Reading an interface round by round: a minibinder against an FHA domain-containing protein

The target is an FHA domain-containing protein from a Deltaproteobacteria bacterium.

Target sequence: MRFRLRNFTDKNLYPLTGLLKQIGRGMDCDIVIADPAVSRLHARLEKSGEGWVIVDLESRNGTKVNGESVREKILNPGDVIQIGGTSLKFEIDDQAEDPGESTRAGQNQAETPGVFSRLFPRKNKK

Starting design, a 63-residue minibinder: SDAYREAIRYLLRVFRRRRNNFRLLLKYDKARGGEDAREDIEESKRAIEIYERGIAYLERALQ

This is the structural model for those sequences.
């Protein structure tokens, strides 16, 4: 079963693939949030069995799930994660199970370029 | 090939989105100002430069 995050504000979708996704405003994160109230390295999503766990990384403003502050929580479909002023819905990603019946236009998909960021080395040497 | 070009177009969407994210963060951090925004401003400037360079490279690959 596949999962994703949905940003409530900009409608961006973040498919959760692999074993680990870092979330924050920093450029090294897999999921980058353009929110000044989000820490550079705010939280981490870790795959655990068939599901995912969110772990707050001692962020300045904390991480909430369904309105409650957490340090670590096993996510359930429909859970709402709040970091800074940004809300993200954890949901089942059924895009891969139903590819042929409908053509979806205008759907935004924002995937994490964590692996891809290593294809373009940084030039900041100073 | 079509698969190669589609991969490049996907990367362009991601890089442009990230560049725009850091342009927004830079705007917010400059408005906040002061000593405590300085590191955030510099990180956002560096990120914009890296993604703009990546975008230019990927756009040329589609030509």
């Amino acid at each position: 079963m596949r999962f994703r995050l949905r940003n409530f504000t900009d409608k961006n979708l973040y498919p959760l693939t692999g074993l680990l996704k870092q979330i924050g405003r920093g450029m090294d994160c897999d999921i980058v949030i353009a929110d000044p109230a989000v820490s550079r390295l705010h939280a981490r999503l870790e795959k655990s069995g068939e599901g995912w766990v969110i772990v707050d990384l001692e962020s300045r403003n904390g991480t909430k799930v369904n309105g409650e502050s957490v340090r670590e929580k096993i996510l359930n479909p429909g859970d709402v994660i709040q970091i800074g002023g940004t809300s993200l819905k954890f949901e089942i990603d059924d895009q891969a199970e139903d590819p042929g019946e409908s053509t979806r236009a205008g759907q935004n998909q924002a995937e994490t370029p964590g692996v891809f960021s290593r294809l373009f080395p940084r030039k900041n040497k100073k | 090939s079509d698969a190669y070009r589609e991969a490049i177009r996907y990367l362009l969407r991601v890089f442009r989105r990230r560049r725009n994210n850091f342009r927004l963060l830079l705007k917010y951090d400059k408005a906040r100002g002061g000593e405590d925004a300085r590191e955030d401003i510099e990180e956002s400037k560096r990120a914009i430069e890296i993604y703009e360079r990546g975008i230019a490279y990927l756009e040329r690959a589609l030509q």

All the structures here were computed, and every verdict on binding rests on a predicted score for the interface, not on a measurement.

1. Assessed L11E/Y57E against the starting design, the first incumbent; the binder was predicted to perform about the same. Leu11, in helix 1, had no steady target contact, and Glu11 only grazed the target's Phe116. Tyr57, in helix 2, also had none, but Glu57 formed a salt bridge with the target's Arg118, as opposite charges can. The pose shifted: binder Phe15 gained Leu119, Ile50 and Tyr51 gained Phe120, and Tyr10 lost its packing on Glu111. These gains and losses may roughly have cancelled. The incumbent stayed.

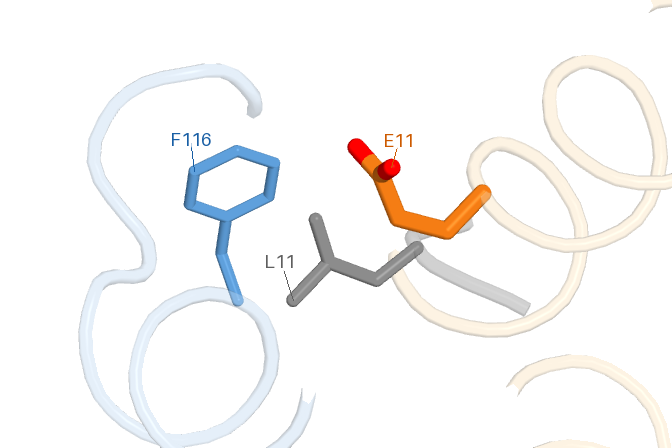
Close-up of L11E, with the old side chain in gray, the new one in orange and the target's Phe116 in blue. These views use one predicted model apiece and draw its polar contacts as dashes; a bond that most other predictions lack is treated as absent in the text.

2. When introduced into this binder, S44L/L58D was predicted to impair binding to the target severely. Both positions lie in helix 2, and neither Ser44 nor Leu58 had a steady target contact in the incumbent. The model could not place the variant dependably, so its new contacts cannot be read. The old contacts do not explain so large a drop, and nothing here separates the two changes. The incumbent stayed.

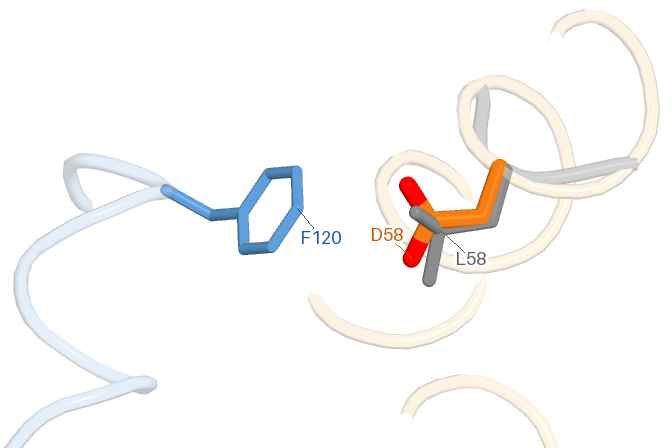
Close-up of L58D, with the variant laid onto the earlier design's pose and the target's Phe120 drawn.

3. Status of F22L/L25A/L58I: predicted affinity much diminished versus the incumbent. In helix 1, Phe22 had packed on the target's Gly26, Met27 and Val32, and Leu25 on its Arg25, Ala34 and Asp35. Leu58, in helix 2, had no steady contact. No trustworthy pose came back for the variant. A likely reason is lost bulk, since Leu is smaller than Phe and Ala smaller than Leu, but the three changes came together. The incumbent stayed.

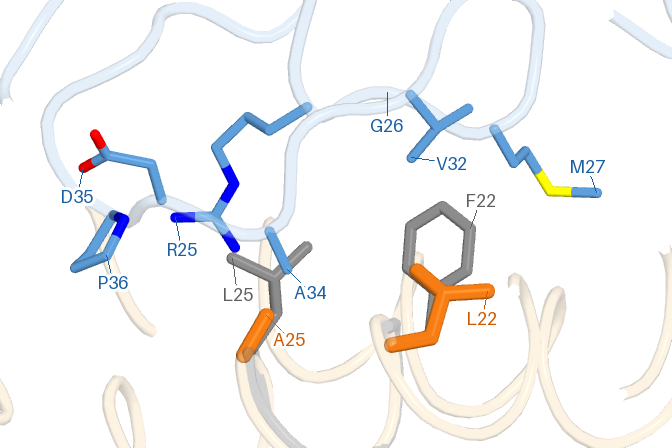
Close-up of F22L and L25A, with the variant laid onto the earlier design's pose and the target's Arg25, Gly26, Met27, Val32, Ala34, Asp35 and Pro36 drawn.

4. Assessed Y10Q/E39P/E43S; the binder was predicted to underperform the incumbent by a wide margin. Tyr10, in helix 1, had hydrogen-bonded to and packed on the target's Glu111. In helix 2, Glu39 and Glu43 had both formed salt bridges with the target's Arg40. Glu39 also made a backbone hydrogen bond to Arg40, while the side chain of Glu43 bonded to the backbone of Met27. The variant's pose was too uncertain to read. Neither Pro nor Ser carries a negative charge to pair with Arg40, which probably hurt. The incumbent stayed.

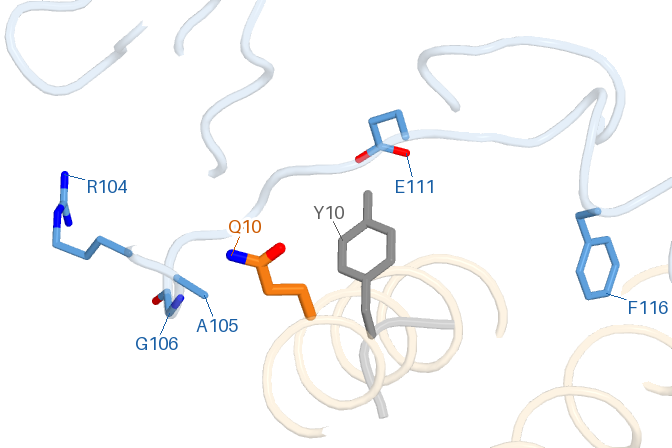
Close-up of Y10Q, with the target's Arg104, Ala105, Gly106, Glu111 and Phe116 drawn.

5. When introduced into this binder, F15T/E39I/Y57K was predicted to impair binding to the target severely. In helix 1, Thr15 still packed on the target's Phe120, as Phe15 had. In helix 2, Ile39 merely brushed Arg40, where Glu39 had held a salt bridge and a backbone hydrogen bond. Position 57 had no steady contact before or after. Binder Val14 and Arg18 gained Phe116 and Tyr51 gained Met27, yet Glu43 lost its hydrogen bond to the backbone of Met27. The uncharged Ile could not pair with Arg40, a plausible part of the loss. The incumbent stayed.

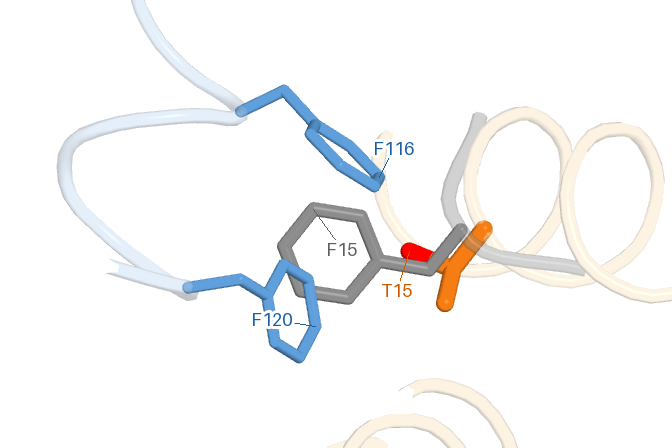
Close-up of F15T, with the target's Phe116 and Phe120 drawn.

6. Status of F22L/E43Y: predicted affinity much diminished versus the incumbent. Phe22 had packed on the target's Gly26, Met27 and Val32 from helix 1. Glu43, in helix 2, had held Arg40 by charge and the backbone of Met27 by a hydrogen bond. Again the variant had no reliable pose. Tyr lacks the negative charge that Arg40 had been paired with, which may have counted, though F22L could have been as much to blame. The incumbent stayed.

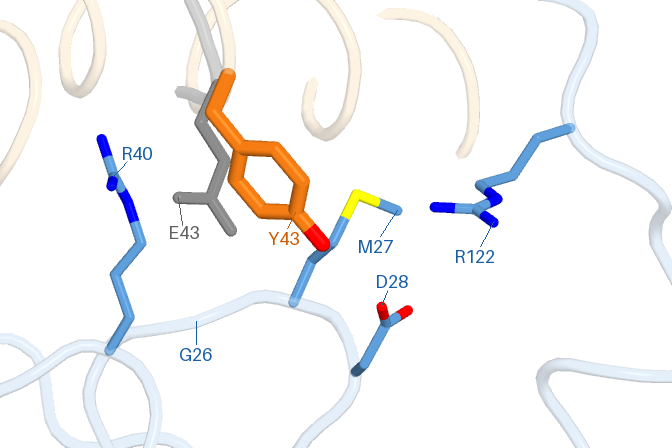
Close-up of E43Y, with the variant laid onto the earlier design's pose and the target's Gly26, Met27, Asp28, Arg40 and Arg122 drawn.

7. Assessed R32Q/A47L; the binder was predicted to underperform the incumbent by a wide margin. Arg32, in helix 1, sat near the target's Arg25, a pairing of like charges that Gln would relieve. Ala47, in helix 2, packed on the target's Met27. The model settled on no clear pose for the variant. Leu is bulkier than Ala and may have crowded Met27, but the pair was not tested apart. The incumbent stayed.

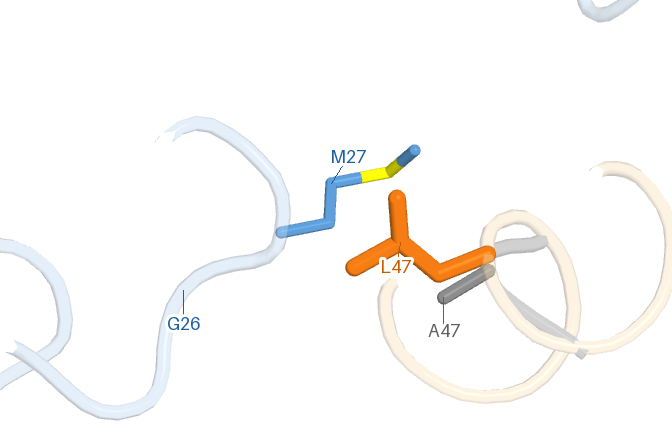
Close-up of A47L, with the variant laid onto the earlier design's pose and the target's Gly26 and Met27 drawn.

8. When introduced into this binder, Y10F/N21A/A61L was predicted to improve binding to the target, and it became the new incumbent. In helix 1, Tyr10 had bonded to and packed on the target's Glu111, whereas Phe10 packed on Gln109. Asn21 had packed on Ala34, whereas Ala21 lightly touched Val32 and Ala34. Position 61, in helix 2, had no steady contact either way. The pose shifted, and binder Arg17 exchanged Ala110 for Tyr14. Ala may suit the nonpolar side chains of Val32 and Ala34 better than polar Asn, but the three changes share the credit.

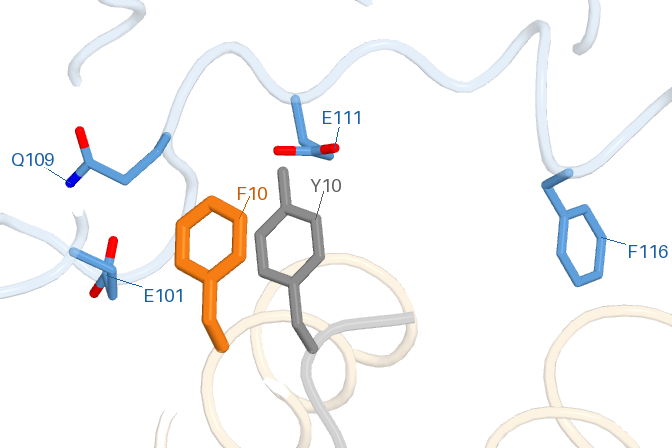
Close-up of Y10F, with the target's Glu101, Gln109, Glu111 and Phe116 drawn.

9. Status of R17Y/Y28E/Y51W: predicted affinity much diminished versus the incumbent. In helix 1, Arg17 had packed on the target's Asn12, Tyr14 and Asn108 and bonded to the backbone of Asn108. Tyr17 instead bonded to Asp10 and Asn12 and packed on Asn12. Glu28 kept Tyr28's packing on Pro36, and in helix 2 Trp51 kept Tyr51's packing on Phe116. Binder Leu24 lost Ala34. A charged Glu is probably a poor match for nonpolar Pro36, though this was one change of three. The incumbent stayed.

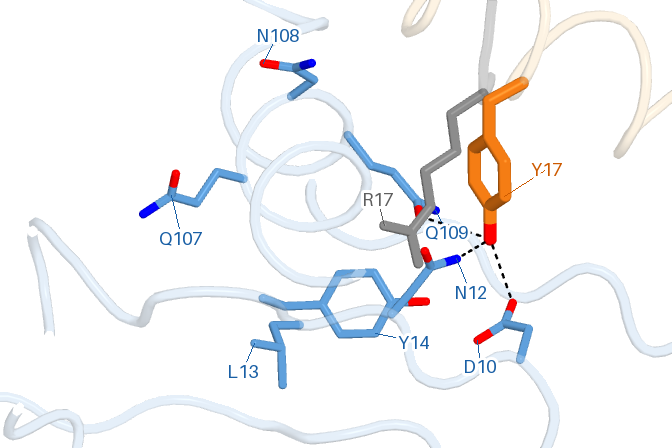
Close-up of R17Y, with the target's Asp10, Asn12, Leu13, Tyr14, Gln107, Asn108 and Gln109 drawn.

10. Assessed F22L/L24I/D29F, all in helix 1; the binder was predicted to underperform the incumbent by a wide margin. Leu22 kept the target's Val32 but lost Gly26 and Met27. Ile24 still packed on Ala34, as Leu24 had. Phe29 packed on Arg25 and Pro36, where Asp29 had formed a salt bridge with Arg25. The pose shifted, and binder Glu43 lost its hydrogen bond to the backbone of Met27. The smaller Leu22 probably filled less space than Phe, but D29F also cost a charge pair. The incumbent stayed.

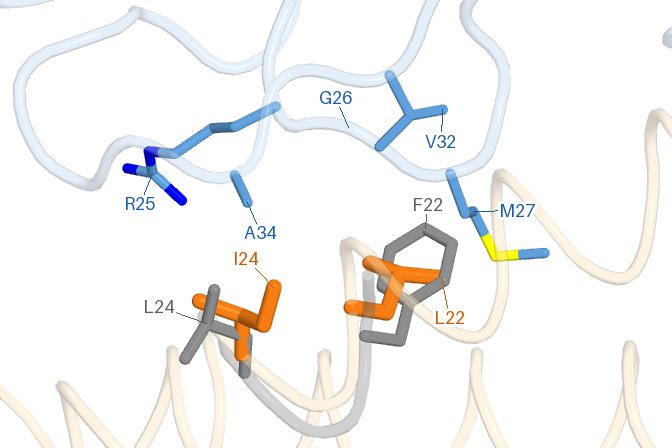
Close-up of F22L and L24I, with the target's Arg25, Gly26, Met27, Val32 and Ala34 drawn.

11. When introduced into this binder, F10Y/A21N/R46S was predicted to impair binding to the target severely. In helix 1, Phe10 had packed on the target's Gln109, but Tyr10 made only slight contact with Gln109 and Glu111. Asn21 bonded to the backbone of Val32 and packed on Ala34, more than Ala21 had managed. Ser46, in helix 2, just reached Arg122. Elsewhere, binder Asp29 lost its salt bridge with Arg25 and Glu43 its packing on Met27. The added polar groups may have cost more than the new hydrogen bond returned. The incumbent stayed.

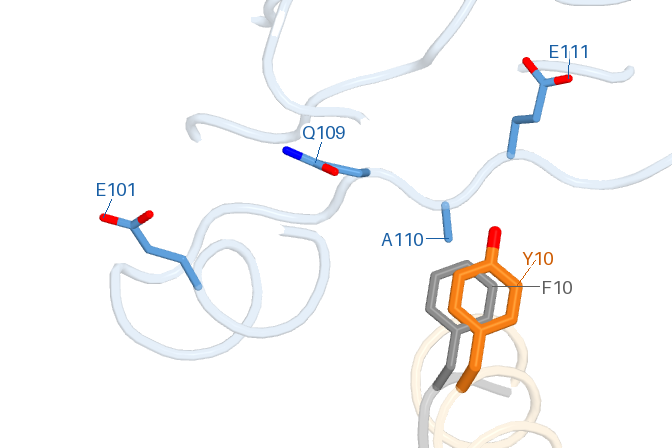
Close-up of F10Y, with the target's Glu101, Gln109, Ala110 and Glu111 drawn.

12. Status of V14H/R18N: predicted affinity improved over the incumbent, so this variant took its place. Both positions are in helix 1. Val14 had packed on the target's Glu111, and His14 packed on Asp30. Arg18 had bonded to the backbone of Cys29, while Asn18 bonded to the backbone of Asp30 and Val32 and packed on Val32. The pose shifted: binder Phe10 moved from Gln109 to Pro15 and Ala21 packed on Val32, though Asp29 lost its salt bridge with Arg25. Asn, short and polar, probably suits this stretch of backbone, but V14H came with it.

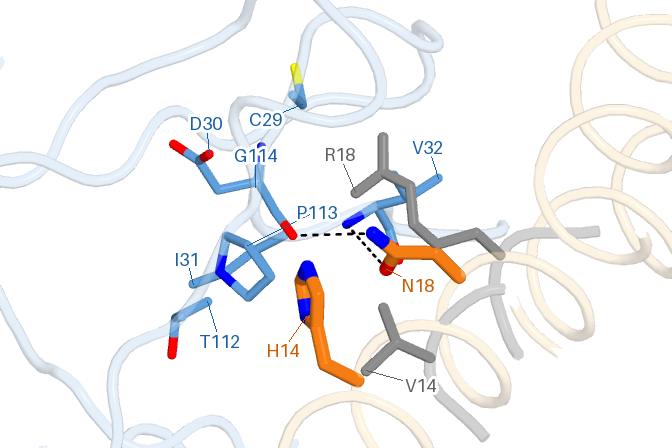
Close-up of R18N and V14H, with the target's Cys29, Asp30, Ile31, Val32, Thr112, Pro113 and Gly114 drawn.

13. Assessed F10L/A21D/D40E; the binder was predicted to underperform the incumbent by a wide margin. In helix 1, Phe10 had packed on the target's Pro15 and Glu111, and Ala21 on Val32. In helix 2, Asp40 had formed salt bridges with Arg25 and Arg40. The variant could not be placed with any assurance. Asp21 would set a charge against nonpolar Val32, a likely penalty, but the other two changes may have contributed. The incumbent stayed.

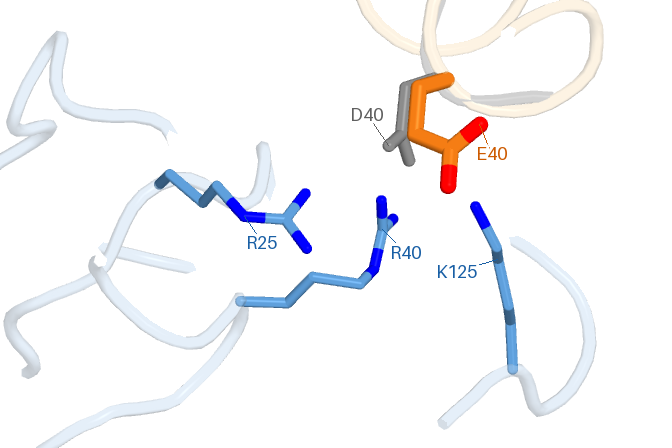
Close-up of D40E, with the variant laid onto the earlier design's pose and the target's Arg25, Arg40 and Lys125 drawn.

14. When introduced into this binder, L11E/Y28I/Y57E was predicted to improve binding to the target, and it became the new incumbent. In helix 1, Glu11 had no steady contact, like Leu11, and Ile28 kept Tyr28's packing on the target's Pro36. In helix 2, Glu57 lightly touched Val115 and Arg118. The pose shifted: binder His14 gained Phe116 and a hydrogen bond to the backbone of Asp30, and Phe15 gained Val115. L11E/Y57E had made no clear difference in the starting design, so nonpolar Ile28 may have mattered most, though the background had since changed.

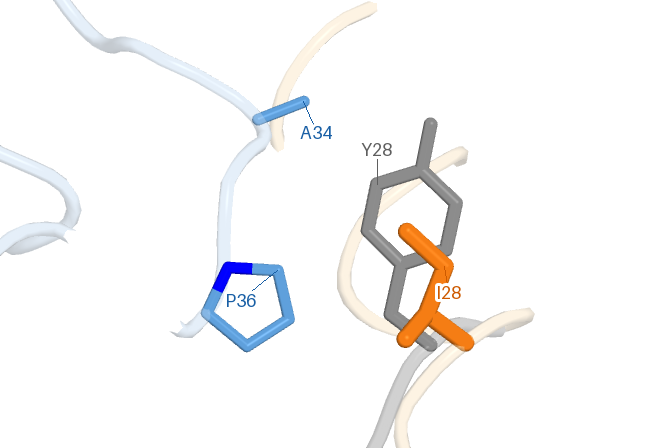
Close-up of Y28I, with the target's Ala34 and Pro36 drawn.

15. Status of E43A/R46V: predicted affinity much diminished versus the incumbent. Both positions are in helix 2. Glu43 had formed a salt bridge with the target's Arg40, packed on Met27 and bonded to its backbone, while Arg46 had scarcely met Met27. The variant's pose could not be trusted. Ala can supply neither the charge nor the side-chain hydrogen bond, which probably accounts for much of the loss, though R46V was not tested alone. The incumbent stayed.

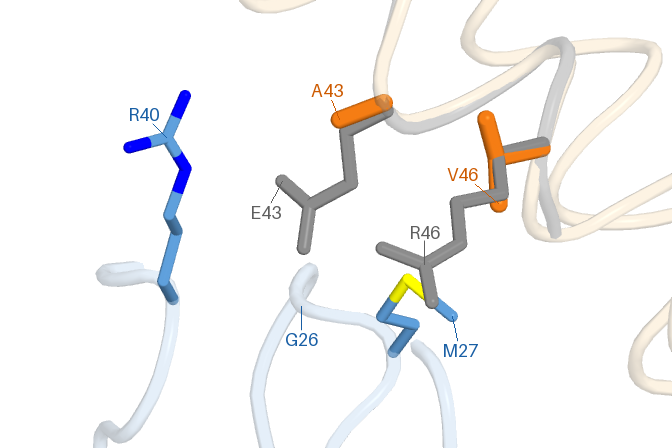
Close-up of E43A and R46V, with the variant laid onto the earlier design's pose and the target's Gly26, Met27 and Arg40 drawn.

16. Assessed R17Y/Y51I; the binder was predicted to underperform the incumbent by a wide margin. Tyr17, in helix 1, kept Arg17's packing on the target's Asn12 and Tyr14 but lost its hydrogen bond to the backbone of Leu13. Ile51, in helix 2, lost Tyr51's packing on Phe120. Binder His14, Phe15 and Ile50 also lost Phe116, Val115 and Leu119 respectively. Ile has no aromatic ring to set against Phe120, a possible factor. The incumbent stayed.

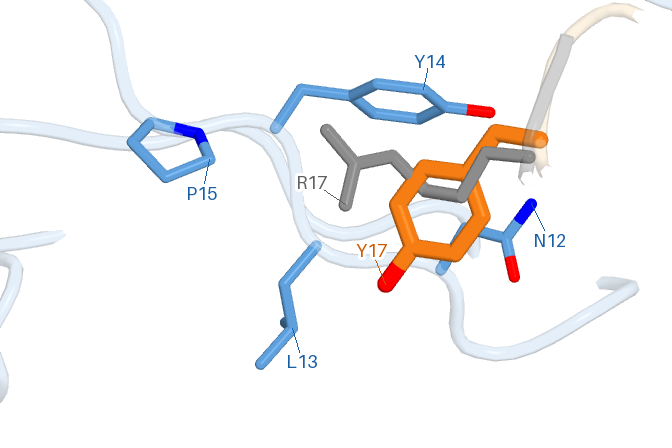
Close-up of R17Y, with the target's Asn12, Leu13, Tyr14 and Pro15 drawn.

The best design was therefore the variant from round 14, which carried Y10F, L11E, V14H, R18N, N21A, Y28I, Y57E and A61L. It was predicted to bind far better than the starting design.

Final design: SDAYREAIRFELRHFRRNRNAFRLLLKIDKARGGEDAREDIEESKRAIEIYERGIAELERLLQ

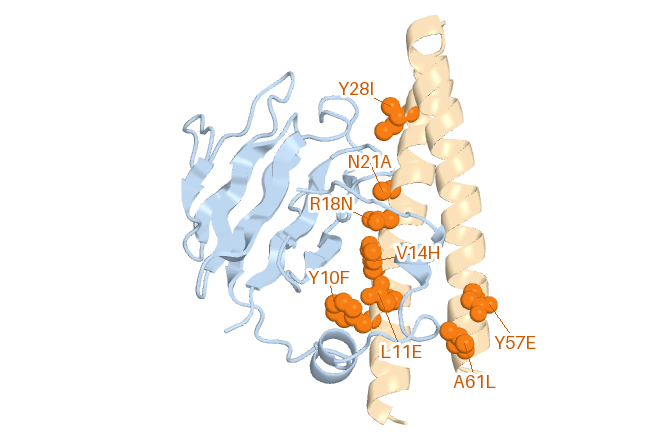
The whole final complex, with the target in pale blue, the binder in pale orange and the side chains that differ from the start as orange spheres.

What this target wants from a binder, as far as the predictions go, is a mostly nonpolar face on helix 1 with charged partners on helix 2. They favor Phe at position 22, against the target's Gly26, Met27 and Val32; Leu there did much worse in all three rounds, always beside other changes. They favor small, nonpolar Ala at 21, near Val32, over Asn or Asp, and Phe at 10 over Tyr, Gln or Leu, again never tested alone. At 28, beside Pro36, Ile looks better than Tyr, and Glu looks risky.

Polar side chains earned a place where they met the target's backbone: Asn18 at Asp30 and Val32, His14 at Asp30, and Arg17 at Leu13. Tyr at 17 failed twice in company.

On helix 2, the predictions favor Glu at 43, which reaches both Arg40 and the backbone of Met27; Ser, Tyr and Ala all accompanied large losses. Asp40 pairs with Arg25 and Arg40. Small Ala47 fits beside Met27, and Leu there is doubtful. Phe15, Ile50 and Tyr51 meet the nonpolar cluster of Val115, Phe116, Leu119 and Phe120, so nonpolar or aromatic side chains suit them.

The things to avoid are trimming Phe22, removing the negative charge facing Arg40, and placing polar or charged groups against Val32. A new hydrogen bond is no guarantee either, as round 11 showed.